# Designing a minibinder against a Chloroflexota NUDIX hydrolase

The target was a NUDIX hydrolase from Chloroflexota.

Target sequence: MQIQNRKSKIVNRKSNCPYAVRAVLVDGKHILFIHHNCHDPGLFDKWTFPGGRLDPDEIDPLTALHREMREELSVEIEVLSELGVFYSRSGLDYTIFVARPLGPLGPLKSDEIREVAWLTPAEVYEWHLREKLQFGFEMNVVLAYLKQMKQ

Starting binder: MEELIALLERLIAEAERLSAETSSPRLKNMYDEAELALTVALTIAEDRLNGLDEDSGIYIYRAGDPPKGASLAALRERARQ

Here is the predicted structure of the unmutated complex.
């Protein structure tokens, strides 16, 4: 029976849908990072980009990105570009976009986010060295962003 | 300052080349980390050349803060006081 393959958006991940989406959300030279209210010992007190998993019925990563920005930051965004796919240590795929806020951030989703911070690339690198970043790949994402800006 | 920028650009290109050429995972990681550090230095040098280096510092917005104070512009104004 091929029914699982035809309904595989969630189960076997044969589609082009990533596990999650995240935004390099920019304002001038600053990039927004979120501080989770996560109780998982490996993720406690770590910072990363805003975003999250696709909902089960979402097939468009951009729809998920706009939804996550509204949910987490109460903000509308303009998506400027795609940086590509980055992988967690366990092999989960994250598609990461560059975006800018279309207005001030609104209320944070307080049950998930303690605070947010605007960091320059140098400050991101300092936090990379201090192991304050959730995935470890965040500075590589910032490098990709900086390279894209020079083009 | 332009000479420093040119040097950093050459060093970044060399780190990229060495990373691509090596079959050693350890050396590849070392060259990749060097590229990160050199790119930060280049960004700082370019900002200094363009007169943009005064806007350093982390700006924080906490859950429960008023939303009107959450823009980067508003956070900068508070930090300058």
């Amino acid at each position: 029976m091929q029914i699982q393959n035809r309904k595989s958006k969630i189960v076997n991940r044969k589609s082009n849908c990533p596990y999650a989406v995240r935004a390099v959300l920019v304002d001038g030279k600053h990039i927004l990072f979120i501080h989770h209210n996560c109780h998982d010992p490996g993720l406690f007190d770590k910072w990363t980009f805003p975003g999250g998993r696709l909902d089960p019925d979402e097939i468009d990563p951009l729809t998920a990105l706009h939804r996550e920005m509204r949910e987490e930051l109460s903000v509308e965004i303009e998506v400027l570009s795609e940086l590509g796919v980055f992988y967690s240590r366990s092999g989960l795929d994250y598609t990461i976009f560059v975006a800018r806020p279309l207005g001030p951030l609104g209320p944070l989703k307080s049950d998930e986010i303690r605070e947010v911070a605007w960091l320059t690339p140098a400050e991101v690198y300092e936090w990379h060295l201090r192991e304050k970043l959730q995935f470890g790949f965040e500075m590589n994402v910032v490098l990709a962003y900086l390279k894209q800006m020079k083009q | 300052m332009e000479e420093l920028i040119a040097l950093l650009e050459r060093l970044i290109a060399e780190a990229e080349r060495l990373s691509a050429e090596t079959s050693s995972p350890r050396l590849k990681n070392m060259y990749d980390e060097a590229e990160l550090a050199l790119t930060v230095a280049l960004t700082i040098a370019e900002d200094r050349l363009n007169g943009l280096d005064e806007d350093s510092g982390i700006y924080i917005y906490r859950a429960g803060d008023p939303p009107k104070g959450a823009s980067l512009a508003a956070l900068r104004e508070r930090a300058r006081q």

All structures and outcomes here were computed, and none was measured in an assay.

## Round 1: Tyr61Trp

The binder mutation Tyr61Trp was predicted to weaken binding. From the binder's strand, Tyr61 packed against target Leu105, Leu108 and Val116 and hydrogen-bonded to the Gly106 backbone. Tryptophan, which has no hydroxyl, kept the packing and the backbone pairing with Val116 but lost the Gly106 bond, possibly part of the cost. Binder Arg76 also lost its hydrogen bond to target His30.

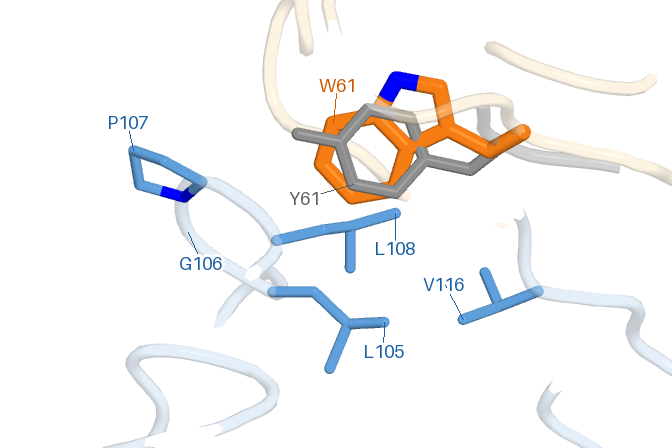
Tyr61Trp beside target Leu105, Gly106, Leu108 and Val116, with the old side chain gray, the new one orange and target residues blue. These views use one predicted model apiece and draw its polar contacts as dashes; the description keeps to bonds found in a majority of the models.

## Round 2: Ile60Arg

Ile60Arg left predicted binding about the same. This strand position lay against target Glu115, and arginine added a salt bridge to that contact while the Arg76 bond disappeared. Exposed charge pairs compete with water, which may explain the lack of gain. The parent sequence was retained.

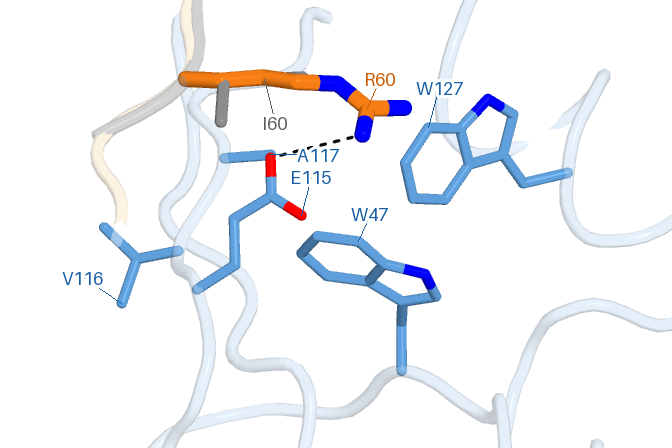
Ile60Arg with target Trp47, Glu115, Val116, Ala117 and Trp127.

## Round 3: Ala37Gly and Asp55Glu

With Ala37Gly and Asp55Glu, the design ranked level with the parent sequence and was not kept. Removing the methyl group at position 37, in the second helix, nearly ended its contact with target Tyr125. Loop residue 55 only grazed target His30 and Thr120 with either acid.

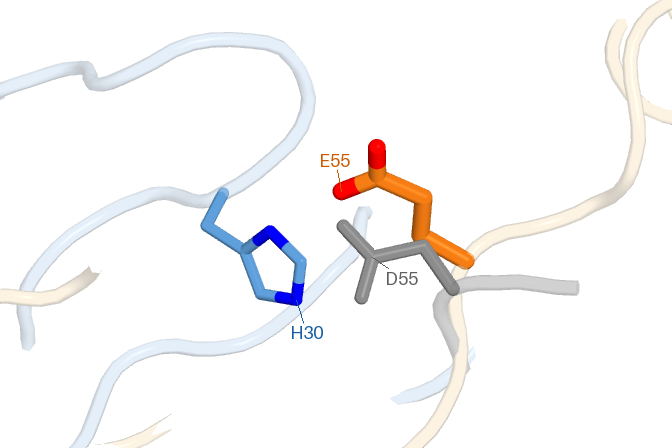
Asp55Glu near target His30.

## Round 4: Ile58Lys and Arg62Tyr

Ile58Lys with Arg62Tyr ranked far worse, and the binder could no longer be placed reliably. Ile58, just before the strand, had packed against target Leu119, Glu123 and Trp127, while Arg62 had formed a salt bridge with Glu115. Putting a charge on a largely hydrophobic patch or removing a charge pair could each have been responsible.

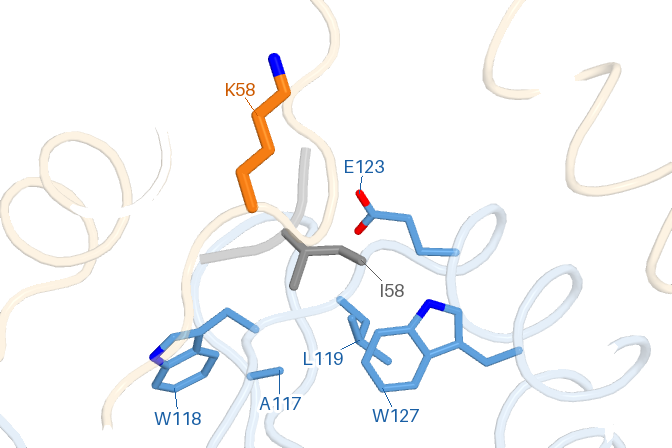
Ile58Lys with target Leu119, Glu123, Trp127 and neighbors.

## Round 5: Leu36Asn and Ile60Asn

The modelled interface deteriorated sharply under Leu36Asn and Ile60Asn, leaving the binding mode uncertain. Leu36, in the second helix, had rested on target Tyr125, Met139 and Leu143, a nonpolar surface likely to suit a small amide poorly. Asparagine also favors strands less than isoleucine does, so position 60 may have contributed.

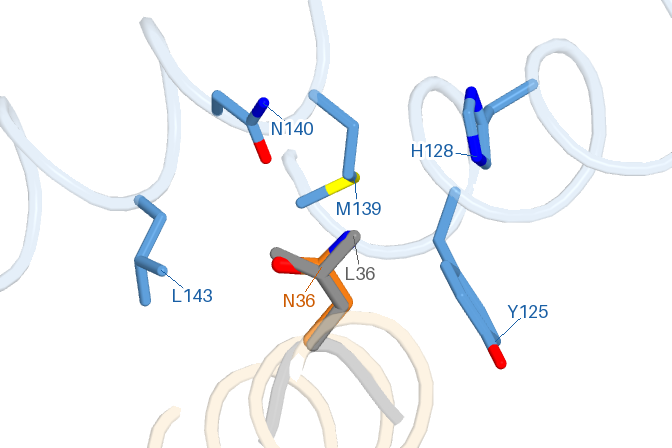
Leu36Asn with target Tyr125, His128, Met139, Asn140 and Leu143.

## Round 6: Ala37Pro, Ile58Trp and Leu72Thr

Predicted binding was much weaker with Ala37Pro, Ile58Trp and Leu72Thr, and no dependable arrangement emerged. Proline may have disrupted the helix facing target Tyr125, and tryptophan may have crowded the space beside Trp127. In the third helix, threonine offered less surface than Leu72 had presented to target Asp27, His30 and Trp118. These effects could not be separated.

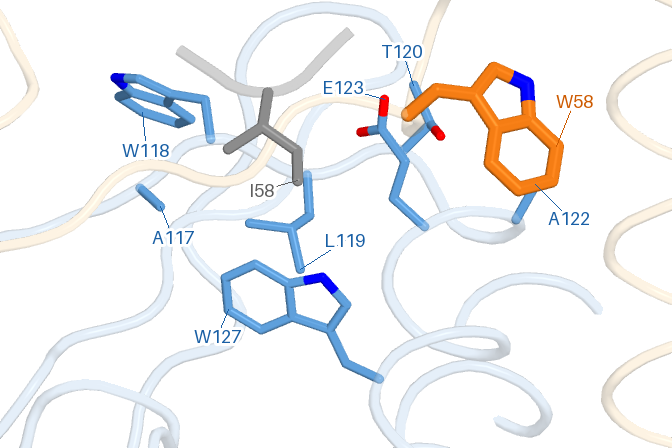
Ile58Trp, laid onto the earlier design's pose, with target Leu119, Glu123, Trp127 and neighbors.

## Round 7: Tyr61Trp and Pro67Ser

Combining Tyr61Trp with Pro67Ser made little difference to the ranking, so the parent sequence stayed. Trp61 packed against target Gly106 in place of hydrogen-bonding to it. Loop residue 67 gave up its contacts with Gly106 and Pro107, and the Arg76 bond was again absent. The contacts did not explain why this pair fared better than Tyr61Trp alone.

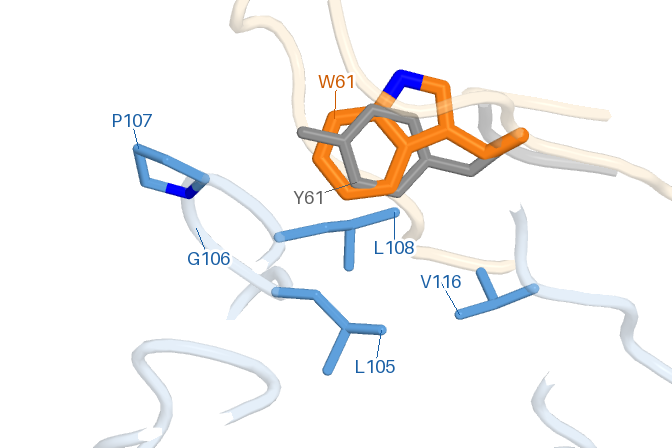
Tyr61Trp with target Leu105 through Leu108 and Val116.

## Round 8: Glu9Lys and Glu16Ala

Glu9Lys and Glu16Ala, both in the first helix, were predicted to weaken binding. Glu9 had only brushed target Lys150, whereas Glu16 had formed a salt bridge with Lys147. Neither replacement held a contact. Making the binder less negative opposite two lysines was a plausible cause.

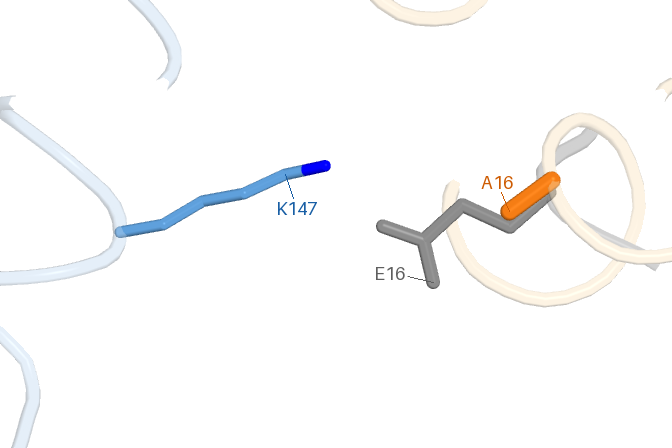
Glu16Ala opposite target Lys147.

## Round 9: Glu16Leu and Glu35Pro

The design carrying Glu16Leu and Glu35Pro ranked worse. Both glutamates had paired with target Lys147, and both salt bridges vanished, as did the Arg76 bond. Pro35 also retained little of the packing on target Leu143 and may have strained the second helix. Like round 8, this suggested that Lys147 favored acidic partners.

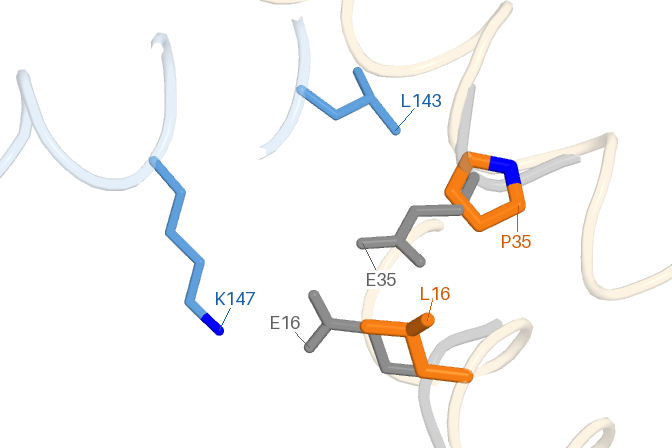
Glu35Pro and Glu16Leu with target Leu143 and Lys147.

## Round 10: Ile60His

Ile60His alone was predicted to bind far worse, with no trustworthy placement on the target. Isoleucine's modest contact with target Glu115 did not explain so large a loss. Since arginine had been tolerated, polarity alone seemed an unlikely cause, and the rigid ring may simply have fitted badly.

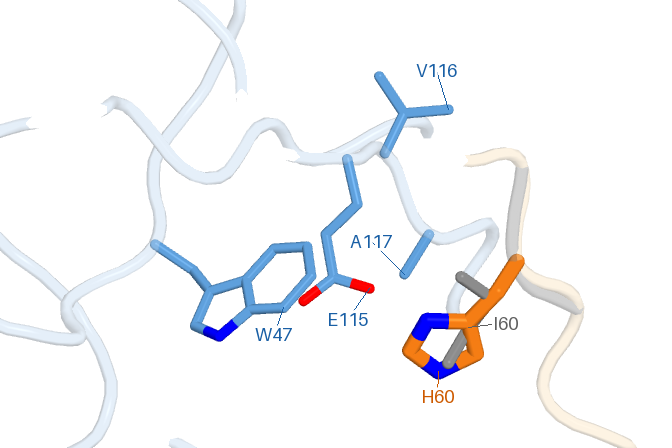
Ile60His with target Trp47, Glu115, Val116 and Ala117.

## Round 11: Tyr59Leu

Tyr59Leu made the modelled interface deteriorate. Leucine preserved the strand's backbone hydrogen bonding to target Trp118 but lost the tyrosine's packing against His30 and Trp118, and the Arg76 bond went too. A broad aromatic face probably suited those two rings better than a branched aliphatic chain.

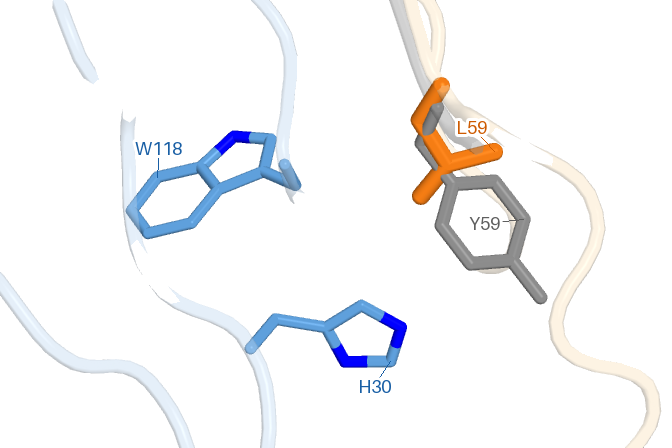
Tyr59Leu beside target His30 and Trp118.

## Round 12: Leu36Phe

Leu36Phe improved the modelled interface and gave a new parent sequence. Phenylalanine kept leucine's contacts with target Tyr125, Met139 and Leu143 and also reached Pro121, Val124, Val142 and Leu146. The larger ring apparently filled a hydrophobic pocket between target helices that leucine had only partly occupied.

Nearby, binder Glu33 gained packing on target His128 and Met139, binder Val40 shifted from Tyr125 to Pro121, and binder Thr39 moved from Leu143 to Leu146. The Arg76 bond was lost here as well, so it was evidently dispensable.

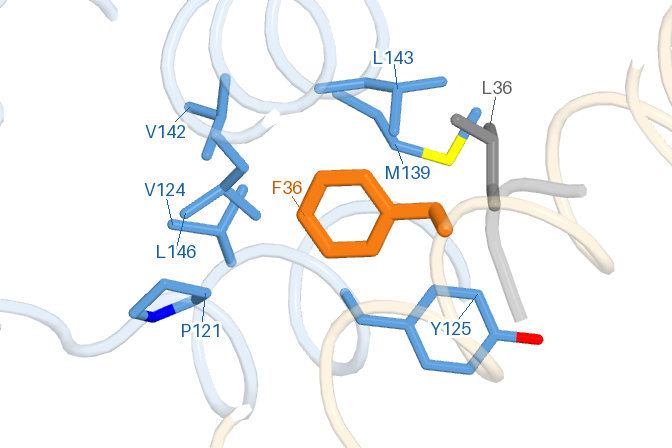
Leu36Phe among target Pro121, Val124, Tyr125, Met139, Val142, Leu143 and Leu146.

## Round 13: Thr39Phe, Ile60Arg and Ala70Gly

Together, Thr39Phe, Ile60Arg and Ala70Gly were predicted to strengthen binding, and all were carried forward. In the second helix, Phe39 extended threonine's contact with target Leu146 to Leu143, Lys147 and Lys150. Arg60 formed a salt bridge with target Glu115, which isoleucine had only skimmed in the parent sequence.

Loop residue 70 exchanged side-chain packing on target Leu105 for backbone hydrogen bonds to Leu105 and Trp118, perhaps helped by glycine's flexibility. Binder Lys68, Ser71 and Gly57 gained contacts with target Pro104, Leu105 and Glu123, respectively. No single mutation could be credited, and Ile60Arg alone had earlier been neutral.

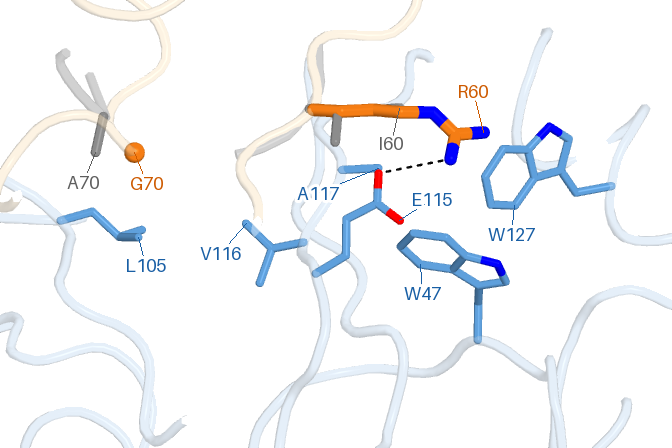
Ile60Arg and Ala70Gly with target Leu105, Glu115 and surrounding residues.

## Round 14: Glu9Trp and Phe39Tyr

Glu9Trp with Phe39Tyr ranked better and became the parent sequence. Trp9 packed against target Lys150, which glutamate had hardly reached. Tyr39 kept the same partners as phenylalanine, while binder Asp55 lost its packing on target His30. Aromatic rings can lie favorably along lysine side chains, and a hydroxyl may suit this partly polar edge, but neither contribution was isolated.

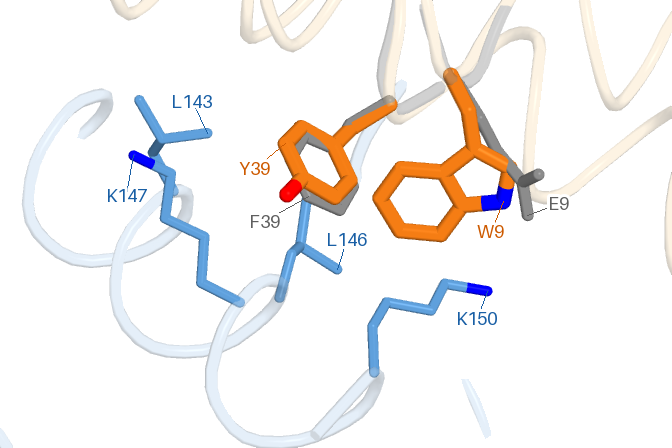
Phe39Tyr and Glu9Trp with target Leu143, Leu146, Lys147 and Lys150.

## Round 15: Thr43Glu and Tyr61Trp

Predicted binding was weaker with Thr43Glu and Tyr61Trp. In the second helix, Glu43 replaced threonine's packing on target Lys29 with a salt bridge. However, Trp61 held no stable target contact, and binder Arg60 and Lys68 lost their packing on target Glu115 and Pro104. The strand and adjoining loop appeared to have loosened, which may have outweighed the new charge pair.

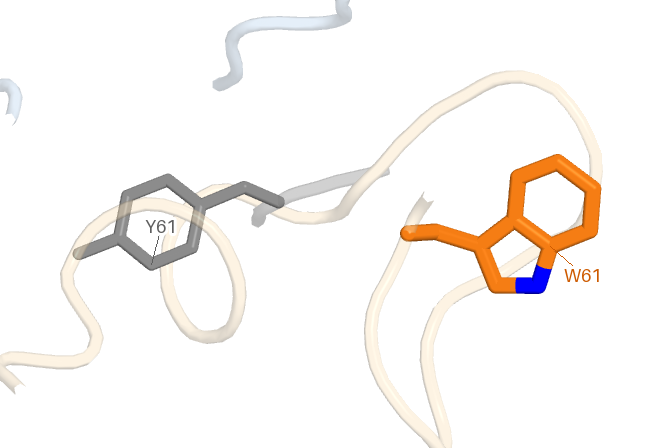
Tyr61Trp, with the old binder laid onto the new pose and no target residue close enough to draw.

## Round 16: Asp55Ser

Asp55Ser was predicted to bind worse. Both side chains made only marginal contact with target His30 and Thr120, so local contacts did not explain the result. The effect may have been indirect: binder Thr43, Tyr61 and Lys68 lost packing on target Lys29, Gly106 and Pro104, respectively. Binder Arg60 also moved against target Ala117 and near the like-charged Lys132.

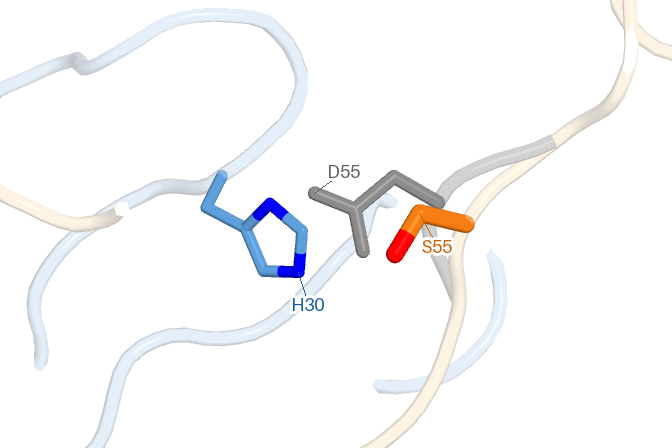
Asp55Ser near target His30.

## Round 17: Tyr39Phe and Tyr61Trp

Under Tyr39Phe and Tyr61Trp, the modelled interface deteriorated. Position 39 kept its partners, but Trp61 lost target Gly106 and Leu108, the latter now touched by binder Ala63. The Arg62 salt bridge to target Glu115 and the Lys68 packing on Pro104 also disappeared. The visible losses clustered around the strand, though a cost from the missing hydroxyl at position 39 remained possible.

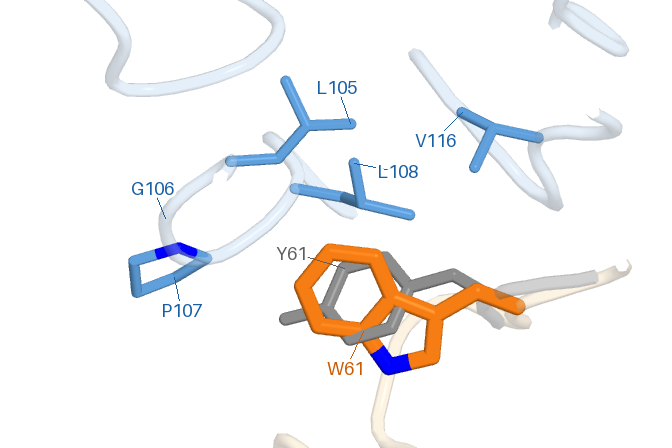
Tyr61Trp beside target residues Leu105 through Leu108 and Val116.

## Round 18: Tyr61Trp

On its own, Tyr61Trp ranked worse than the parent sequence. Tryptophan retained all of tyrosine's contacts, and the changes lay around it. Binder Lys68 left target Pro104, Gly70 lost its backbone bond to Leu105, and Arg60 approached Lys132. Binder Ala63 and Ser71 gained packing on Leu108 and Pro104, apparently without compensating. Tyr61 had no hydrogen bond to Gly106 in this parent sequence, so the larger ring disturbing the binder's loop was the likelier explanation.

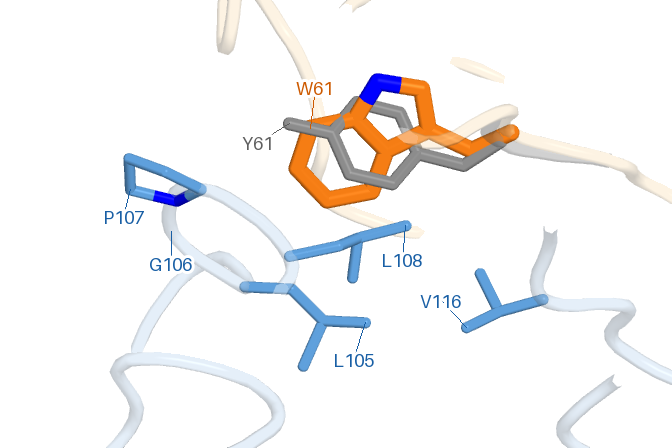
Tyr61Trp against target Leu105, Gly106, Pro107, Leu108 and Val116.

## Round 19: Ser56Asp and Tyr61Trp

Ser56Asp with Tyr61Trp was predicted to weaken binding. Loop residue 56 stayed peripheral, now grazing target His30 and Glu123 instead of Thr120 and Glu123. Trp61 lost target Gly106, and binder Thr43, Arg60 and Lys68 lost packing on Lys29, Glu115 and Pro104, despite new contacts with Ala117, Leu108 and Asp27. The pattern resembled earlier Trp61 designs, although Asp56 could have contributed.

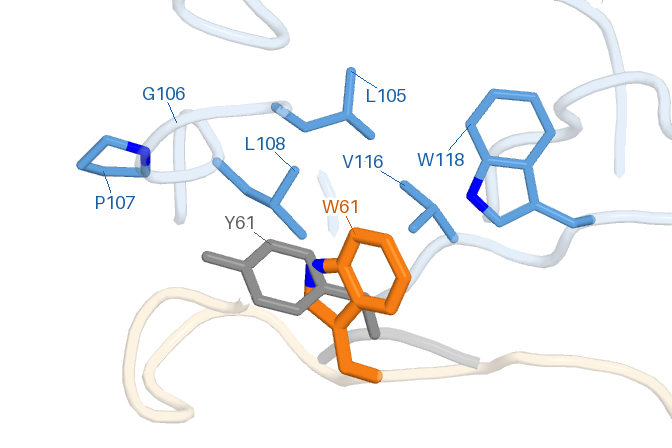
Tyr61Trp with target Leu105 through Leu108, Val116 and Trp118.

## The best design and what the target favored

The round 14 design was the best overall. It carried Glu9Trp, Leu36Phe, Thr39Tyr, Ile60Arg and Ala70Gly, ranked far better than the start and had a confidently modelled interface.

Final binder: MEELIALLWRLIAEAERLSAETSSPRLKNMYDEAEFALYVALTIAEDRLNGLDEDSGIYRYRAGDPPKGGSLAALRERARQ

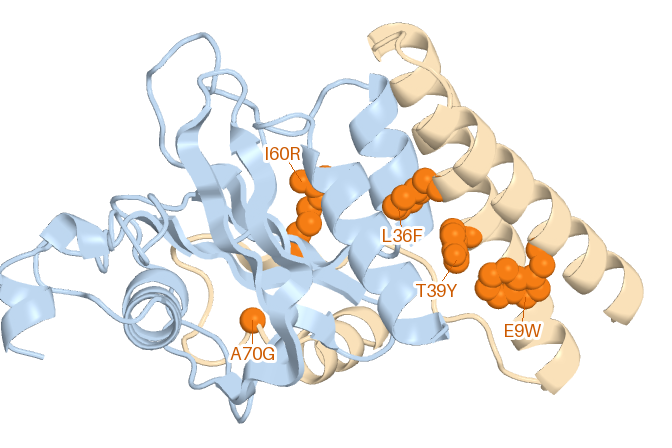
The final complex, with the target pale blue, the binder pale orange and side chains that differ from the start as orange spheres.

On the target's helical face, the predictions favored a large hydrophobic ring at binder position 36, filling the pocket around Tyr125, Met139 and Leu143. Phe36 was the only improvement isolated to one mutation. Aromatics at binder positions 9 and 39, along the target's Leu143 to Lys150 stretch, were favored within combinations. Binder Glu16 and Glu35 paired with target Lys147, Glu46 with Lys150, and Asp47 with Lys29.

Along the target's Arg114 to Trp118 strand, the predictions favored backbone pairing supported by well-fitted side chains. Binder Ile58 lay against target Trp127, Tyr59 against His30 and Trp118, and Tyr61 against Leu105, Leu108 and Val116, with Arg60 and Arg62 facing Glu115. Beyond the strand, binder Gly70 bonded through its backbone to target Leu105 and Trp118, and Leu72 packed on His30 and Trp118.

The predictions argued against histidine at binder position 60, leucine at 59, serine at 55 and tryptophan at 61, which never appeared in an improved design. With less certainty, because the mutations came in combinations, they also disfavored polar residues at 36 and 58, prolines within the second helix and loss of the acids facing target Lys147.